# A nanobody interface on type-4 uracil-DNA glycosylase

The target was a type-4 uracil-DNA glycosylase from the Terrabacteria group, an enzyme that removes uracil from DNA. Its site comprised a partly hydrophobic helical surface and the neighbouring loops. All structures and outcomes here were computed, and none was measured.

Target sequence: MSCTRCALAGGRTTVVFGMGNPEADLMFVGEGPGAEEDAQGLPFVGKSGKLLDRLILEEMGLTREQCYIANTVLCRPPNNRDPLPEELAACRPYLDAKLDLIDPKVVVSLGRFATQALLESSEGITRLRGHTYPFRRGVLVPTFHPAAVLRGGAEPMAQMRADLVRAKKALGS

Starting nanobody, numbered sequentially rather than by an antibody scheme: EVQLVESGGGLVQAGGSLRLSCVASGITLENNFVAWYRQPPGNERDWVATILRDRAAYADSVKGRFTVSRDNAKNTLYLQMNSLEPEDTATYYCWDEAYYIWGQGTLVTVSS

Structure prediction before any mutation:
């Protein structure tokens, strides 16, 4: 099943390709579209996306338009379930093409699935975050998905802010 | 008034070549992610190639056979398709990410 499917011919949901500055030095990679993203056809436009925008501005001084935002899968899984391995594999060439073409200096992975996919690791996000990893010609900085931060309160919020500061430092190098 | 119009499709024998065009009006393609997708009969739309400025990426199934390019003066995206195979039979669509728009598609039929 290709996750690049378009909803033009059927009752399928909208494909969410990505958004932002294709010349960006900073790229965010999330898991996949939620209900609001599916309805609007744009990545990170719901409550978690608004939190992401706020934190990027507050901790890094950047707007969404100065960055590029994509997901590991392009279509919303049914009932917002975790993506299946075959869905991740089907979408991976598209994500790789974006990474090749944008060639960002810093990639921030948002949540377990994006982080594990990009680092090719089975480690949990709590163990992977808090560090900077070599990635392509630059670095990858893992952090929580904003949705988890909305649910988790002050501690995950503080950790995500620290991870974004880490990403900002990497951009400045 | 914003639109993408594909052309150049047709019937070609296996091993042959074809060049598709995508002319943009009301928008400028120069600095956008612009891509080709294809939809085989009875199947879903699959990614073929993407271009950003002077760099391109391709699906594994077309690497080495297809080349995407752009003519900024004509505001036109091209897809050069060589060594065509029957499985390349599809309606080919142009996509611009900045405006989130598709063209109407152009049909390519590769006969054995």
């Amino acid at each position: 099943m290709s996750c690049t499917r378009c909803a033009l011919a059927g009752g399928r949901t909208t494909v969410v390709f990505g958004m932002g500055n294709p010349e960006a030095d900073l790229m965010f990679v999330g898991e996949g579209p939620g209900a609001e993203e599916d309805a609007q056809g744009l990545p990170f436009v719901g409550k978690s996306g608004k939190l992401l925008d706020r934190l990027i501005l507050e901790e890094m001084g950047l707007t969404r338009e100065q960055c590029y935002i994509a997901n590991t899968v392009l279509c919303r899984p049914p009932n917002n379930r975790d993506p299946l391995p075959e869905e991740l594999a089907a979408c991976r060439p598209y994500l790789d093409a974006k990474l090749d073409l944008i060639d960002p200096k810093v990639v921030v992975s948002l949540g377990r699935f994006a982080t594990q996919a990009l680092l090719e690791s089975s480690e949990g996000i709590t163990r992977l975050r808090g560090h900077t990893y070599p990635f392509r010609r630059g670095v990858l900085v893992p952090t929580f998905h904003p949705a988890a931060v909305l649910r988790g309160g002050a501690e995950p919020m503080a950790q995500m802010r620290a991870d974004l500061v880490r990403a900002k430092k990497a951009l400045g190098s | 008034e914003v639109q993408l119009v594909e052309s150049g499709g047709g019937l070609v024998q296996a091993g042959g070549s074809l060049r598709l065009s995508c002319v943009a009006s009301g928008i400028t393609l120069e600095n956008n992610f612009v891509a080709w997708y294809r939809q085989p009969p009875g199947n879903e739309r699959d990614w073929v190639a993407t271009i950003l400025r002077d760099r391109a990426a391709y699906a594994d199934s077309v690497k080495g056979r297809f080349t995407v390019s752009r003519d900024n003066a004509k505001n036109t995206l091209y897809l050069q398709m060589n060594s065509l195979e029957p499985e390349d039979t599809a309606t080919y669509y142009c996509w611009d990410e900045a405006y989130y728009i598709w063209g109407q598609g152009t049909l390519v039929t590769v006969s054995s």

Initially, the binder's Phe33, in CDR1, lay against target Pro22, Tyr68, Lys98, Leu101 and Ile102. CDR2 gathered around target Leu101, while CDR3 and the framework enclosed target Phe17. Each variant was built from, and compared with, the best design so far, termed the incumbent. All edits refer to the binder.

## CDR2 and CDR3 contacts

Leu52Phe + Arg55Lys, within CDR2, was predicted to disfavor binding strongly. Leu52 had rested on target Pro22 and Leu101, and Arg55 had hydrogen-bonded to the backbone of target Asp100 and Leu101. The variant could not be placed reliably, leaving both the bulkier ring and the shorter cation as possible causes.

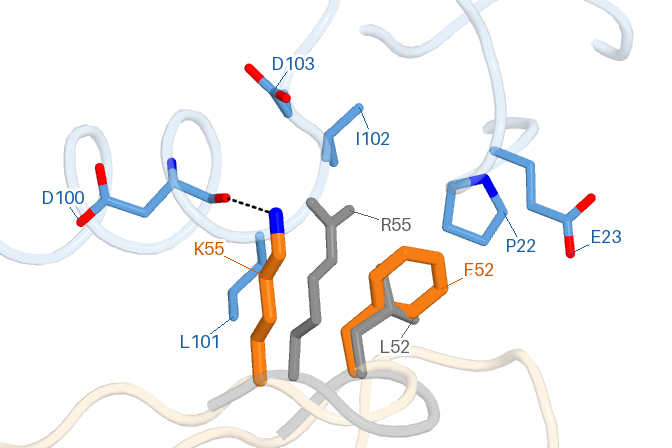
Leu52Phe and Arg55Lys near target Pro22, Asp100 and Leu101, with old side chains gray, new ones orange and target residues blue. Throughout, dashed lines are the polar contacts of just the one model drawn; a bond that most other predictions lack is treated as absent in the text.

For Arg53Thr + Tyr100Leu, the prediction was weaker binding. In CDR2, the short, neutral threonine gave up the salt bridge from Arg53 to target Glu23. In CDR3, leucine still met target Leu42 but lost the tyrosine's packing on Phe17 and its hydrogen bonds to the backbone of Phe17 and Gly18.

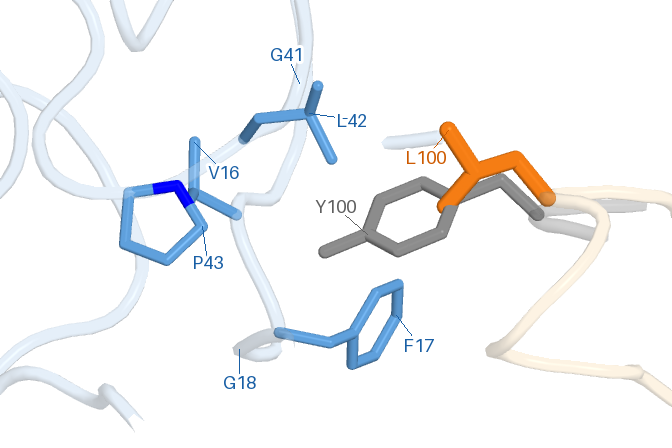
Tyr100Leu beside target Phe17, Gly18 and Leu42.

Swapped into the incumbent, Thr50Met + Trp95Leu boosted predicted binding, and both edits were carried forward. Thr50, in CDR2, had packed only on target Leu101; methionine also reached Tyr94 and Lys98, plausibly filling space along the helix. Leu95, in CDR3, preserved the contact with target Phe17. The binder's Glu97 gained packing on Phe17 and moved its hydrogen bond from target Tyr68 to Tyr94, while Tyr100 lost its backbone hydrogen bonds and met target Thr14. Neither edit could be credited alone.

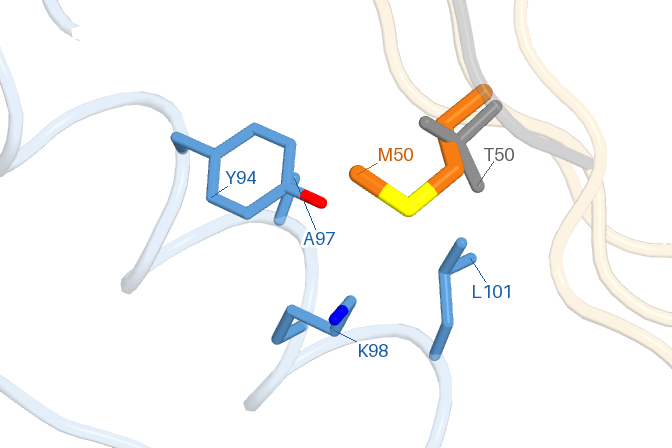
Thr50Met beside target Tyr94, Ala97, Lys98 and Leu101.

Met50Ile + Glu97Phe was expected to leave the binder holding the target less tightly. The shorter, branched isoleucine touched target Tyr94 and Ala97 but no longer Lys98 or Leu101. Phe97 retained packing on target Phe17 but could supply neither the hydrogen bond to Tyr94 nor the salt bridge to Lys98. The pose also shifted, drawing the binder's Phe33 away from target Pro22.

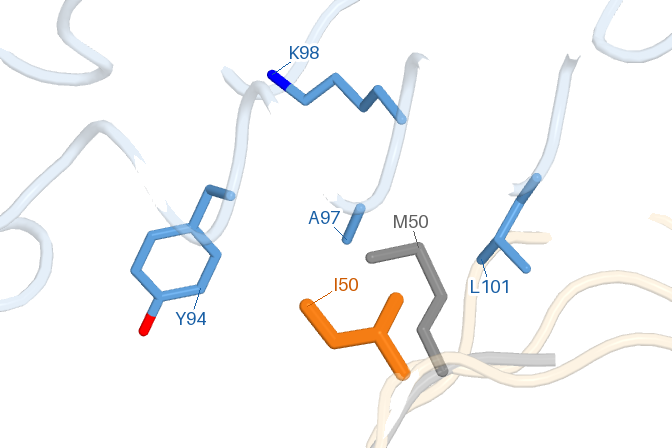
Met50Ile beside target Tyr94, Ala97, Lys98 and Leu101.

Within CDR2, Leu52Arg + Arg53Asn + Ala57Thr heavily disfavored binding in the model. Arg52 took over the salt bridge to target Glu23, which Asn53 scarcely reached, but lost leucine's packing on Leu101. Thr57 kept alanine's contacts with target Ala97 and Leu101. Relocating the charge apparently did not compensate for the lost hydrophobic contact.

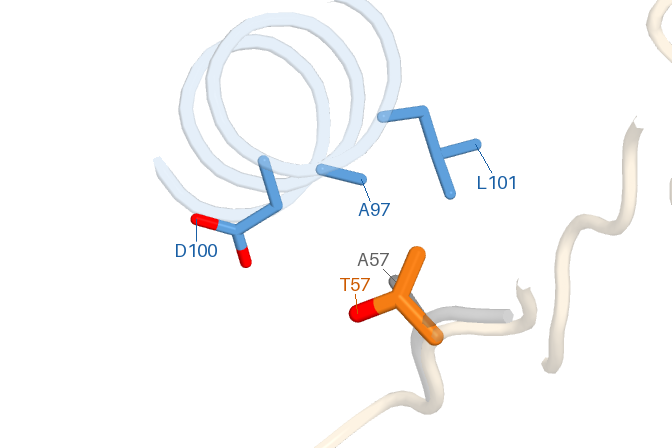
Ala57Thr beside target Ala97, Asp100 and Leu101.

## The surfaces around target Leu101 and Phe17

The computed verdict on Phe33Glu + Ala57Tyr + Tyr100His was a steep fall in binding. No dependable pose emerged. Glutamate put a charge where Phe33 had occupied a largely nonpolar patch, a likely liability, although the much larger residue at 57 and the smaller ring at 100 may have contributed.

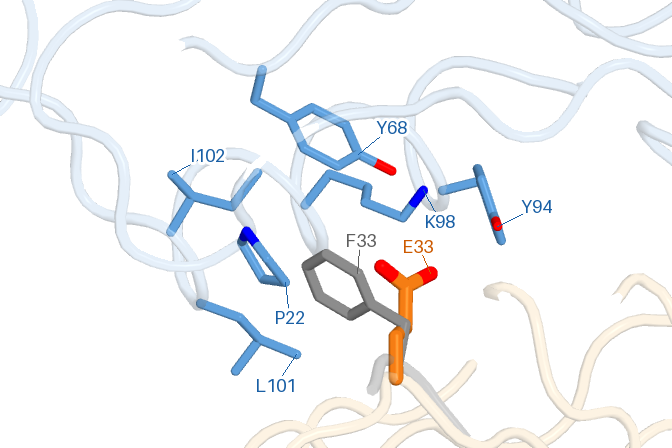
Phe33Glu, laid onto the earlier pose, among target Pro22, Tyr68, Lys98, Leu101 and Ile102.

Introduced into the incumbent, Ile51Ala + Leu52Lys + Glu97Phe severely impaired predicted binding. The complex could not be modelled with confidence. Ile51 had only grazed target Leu101, so likelier causes were the charge replacing Leu52 and the removal of Glu97's polar bonds.

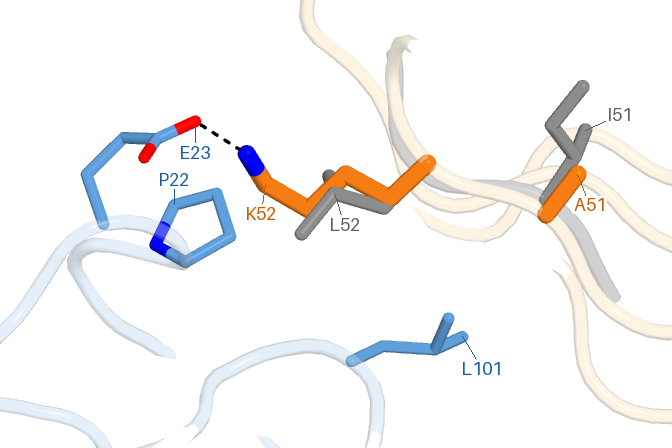
Ile51Ala and Leu52Lys near target Pro22, Glu23 and Leu101.

Leu52Phe + Leu95Trp + Glu97Asp was expected to leave the binder far more loosely bound. In a shifted pose, Phe52 kept target Pro22 but lost Leu101, and binder positions 95, 97 and 100 all lost their packing on target Phe17. Asp97 still bonded to target Tyr94 and Lys98, suggesting that these polar links could not substitute for hydrophobic packing.

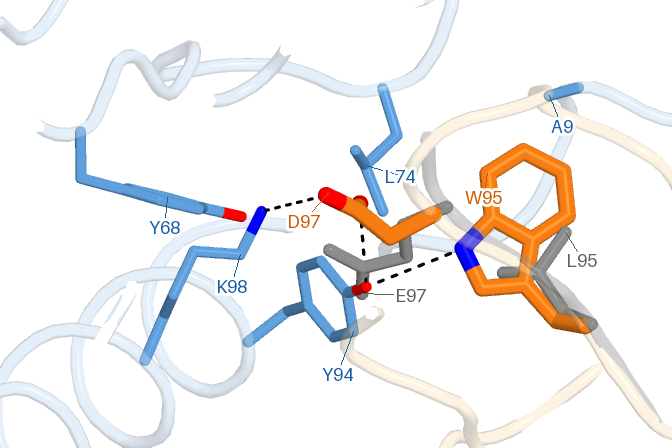
Glu97Asp and Leu95Trp near target Tyr68, Tyr94 and Lys98, with the old binder laid onto the new pose.

Leu52Asp + Ala56Val, both in CDR2, was predicted to work strongly against binding. The binder's placement became uncertain. Ala56 had been marginal to the interface, whereas aspartate introduced a carboxylate where leucine had covered target Pro22 and Leu101, close to the like-charged Glu23.

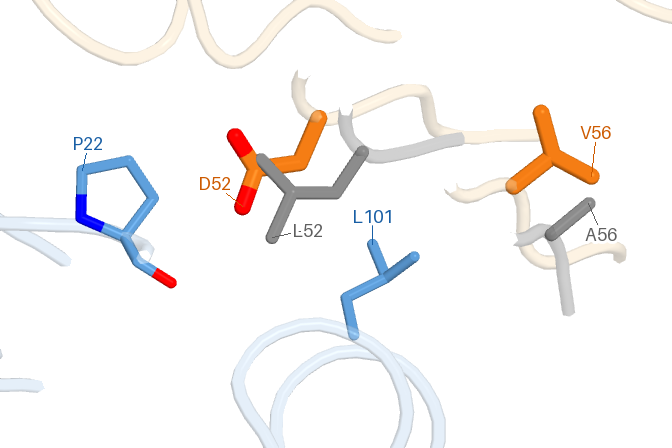
Leu52Asp and Ala56Val near target Pro22 and Leu101.

For Ala57Val + Tyr100Leu, predicted binding was essentially flat, and the incumbent stood. Val57 packed on target Ala97 and Leu101 as alanine had, and Leu100 kept Phe17 while releasing Thr14. Both positions seemed to tolerate these nonpolar substitutes.

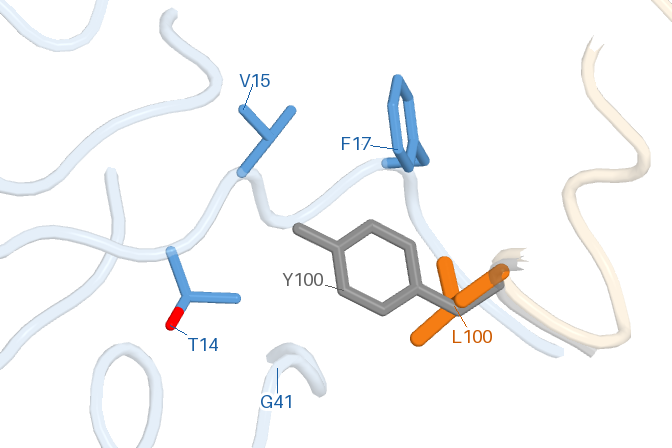
Tyr100Leu beside target Thr14, Val15 and Phe17.

Placed in the incumbent, Arg55Val + Ala56His + Tyr100Lys sharply reduced modelled binding. Val55 packed on target Leu101, which Arg55 only brushed in this incumbent, and His56 remained peripheral. Lys100 left target Thr14 and Phe17 for Gly41. These modest contact changes did not fully explain so large a decline.

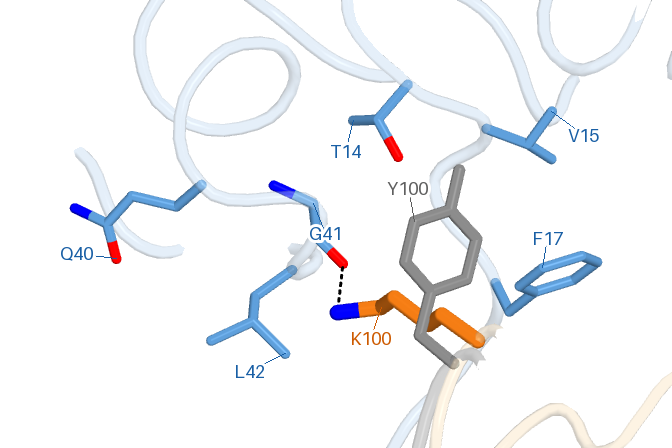
Tyr100Lys near target Thr14, Phe17 and Gly41.

## CDR1 and its neighbours

Phe33Leu + Leu95Asp + Glu97Tyr was predicted to leave the binder gripping far less tightly. It yielded no credible pose. The edits together shrank the side chain at 33, charged a position that had faced target Phe17, and removed the acidic partner of target Lys98; any of these might have been responsible.

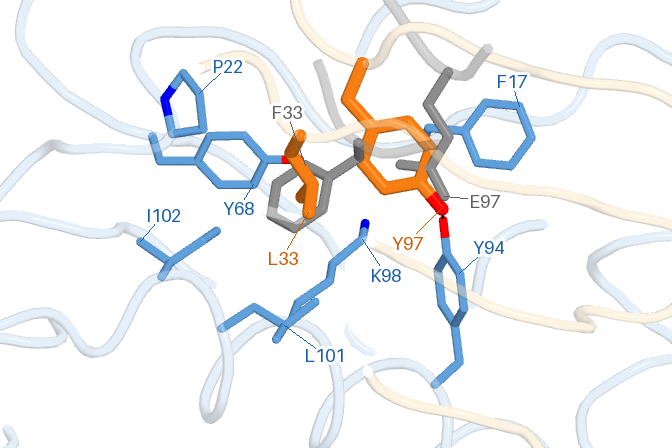
Phe33Leu and Glu97Tyr near target Phe17, Pro22, Tyr94 and Lys98.

Within the binding loops, Phe33Ser + Leu52Val + Glu97Gln greatly disfavored predicted binding. Again the pose was unresolved. Serine could hardly cover the patch beneath Phe33, and glutamine could not form a salt bridge with target Lys98. The milder trimming of Leu52 could not be judged separately.

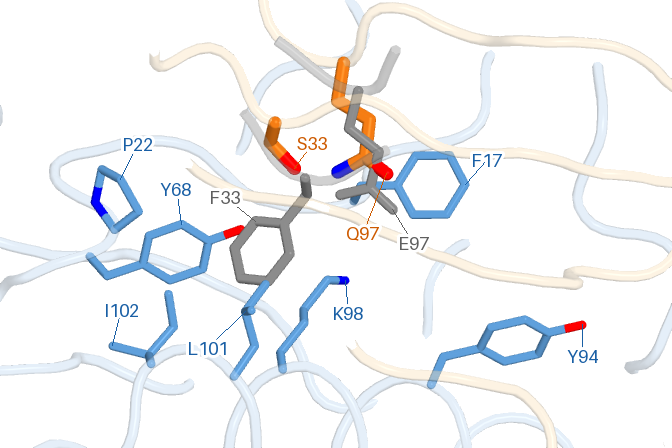
Phe33Ser and Glu97Gln near target Pro22, Tyr68, Tyr94 and Lys98.

The prediction for Phe33Tyr + Leu52Phe + Arg55Tyr was that binding fell steeply. No arrangement of the complex was convincing. Each edited position had bordered target Leu101, so the new aromatic side chains may have crowded that surface.

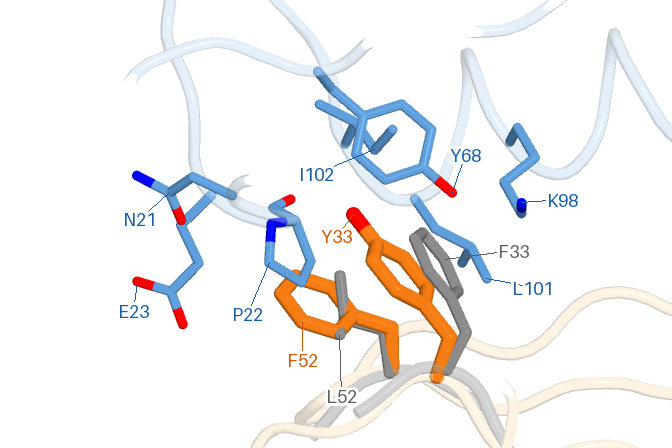
Phe33Tyr and Leu52Phe, laid onto the earlier pose, near target Pro22, Tyr68 and Leu101.

## The edges of the site

Swapped into the incumbent, Leu52Gly + Arg55Thr + Tyr100Asp badly impaired computed binding. Glycine, lacking a side chain, lost the packing on target Pro22 and Leu101, and Thr55 remained marginal. Asp100 only skimmed target Thr14 and Phe17, where tyrosine had packed. A new contact between the binder's Met50 and target Ala97 evidently did not compensate.

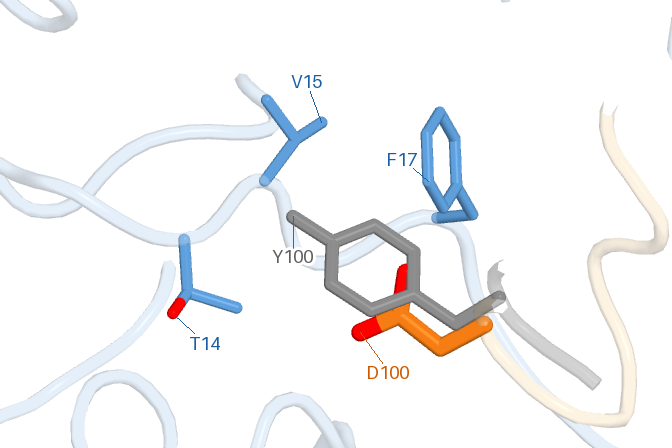
Tyr100Asp beside target Thr14, Val15 and Phe17.

Leu52Val + Leu95Ile + Tyr100His left the binder with a tighter predicted hold on the target, and this variant became the incumbent. Val52 preserved the packing on target Pro22 and Leu101, and Ile95 that on Phe17, while His100 touched the target only lightly. The binder's Arg55 gained a salt bridge to target Glu23, perhaps because the smaller valine made room. No edit was isolated, but the earlier setbacks involving Leu52Val or Tyr100His now seemed attributable to their companion edits.

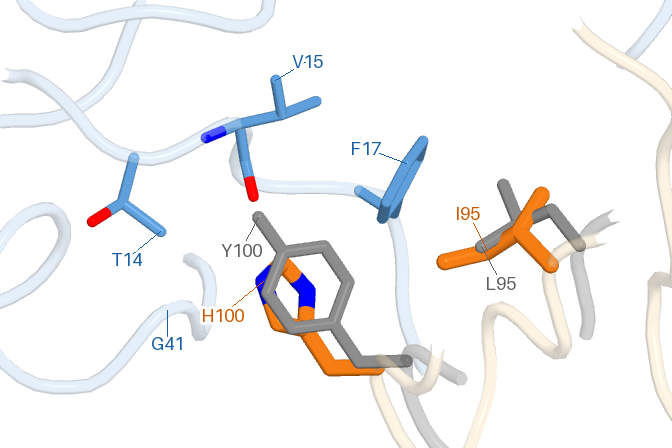
Leu95Ile and Tyr100His near target Thr14, Val15, Phe17 and Gly41.

Phe33Tyr + Arg55Tyr, in CDR1 and CDR2, was predicted to disfavor binding strongly. The model gave no trustworthy pose. Tyr33 added a hydroxyl at a largely nonpolar patch, and Tyr55 could not reproduce arginine's salt bridge to target Glu23 and may have forfeited its hydrogen bond to the Leu101 backbone.

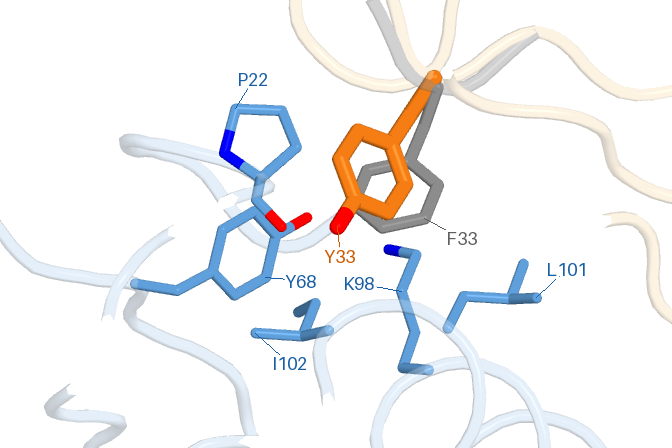
Phe33Tyr, laid onto the earlier pose, among target Pro22, Tyr68, Lys98, Leu101 and Ile102.

## The interface as a whole

The best design carried Thr50Met + Leu52Val + Trp95Ile + Tyr100His relative to the start. It had a confidently modelled interface and was predicted to bind far better.

Final sequence: EVQLVESGGGLVQAGGSLRLSCVASGITLENNFVAWYRQPPGNERDWVAMIVRDRAAYADSVKGRFTVSRDNAKNTLYLQMNSLEPEDTATYYCIDEAYHIWGQGTLVTVSS

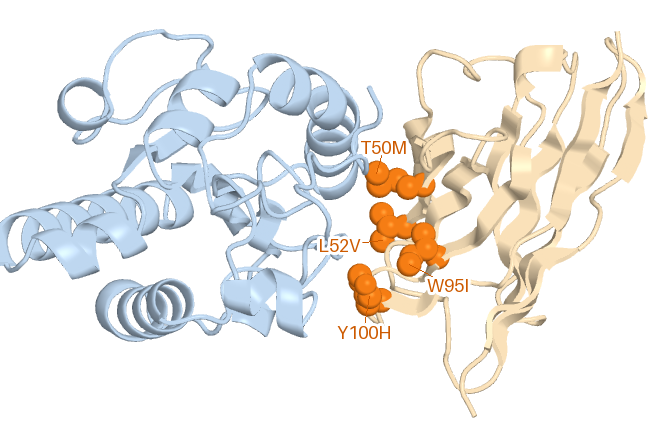
The final complex, with the target pale blue, the binder pale orange and side chains that differ from the start as orange spheres.

The predictions favored close nonpolar packing around target Leu101 and Phe17. On the binder, this meant phenylalanine at 33, methionine at 50, valine or leucine at 52, a small residue such as alanine or valine at 57, and isoleucine or leucine at 95. Unedited framework residues completed the surface, with Trp47 on target Tyr94 and Ala97, and Tyr37 and Trp102 on Phe17.

Around this packing, the favored design paired the binder's Glu97 with target Lys98 and Tyr94, and its Arg53 and Arg55 with target Glu23. Position 100 accommodated tyrosine, histidine or, in one background, leucine. The predictions argued against replacing Phe33 or Glu97, against charge, aromatic bulk or glycine at 52, and against charge at 95 or 100. Because every variant combined edits, these preferences remained inferences about individual positions.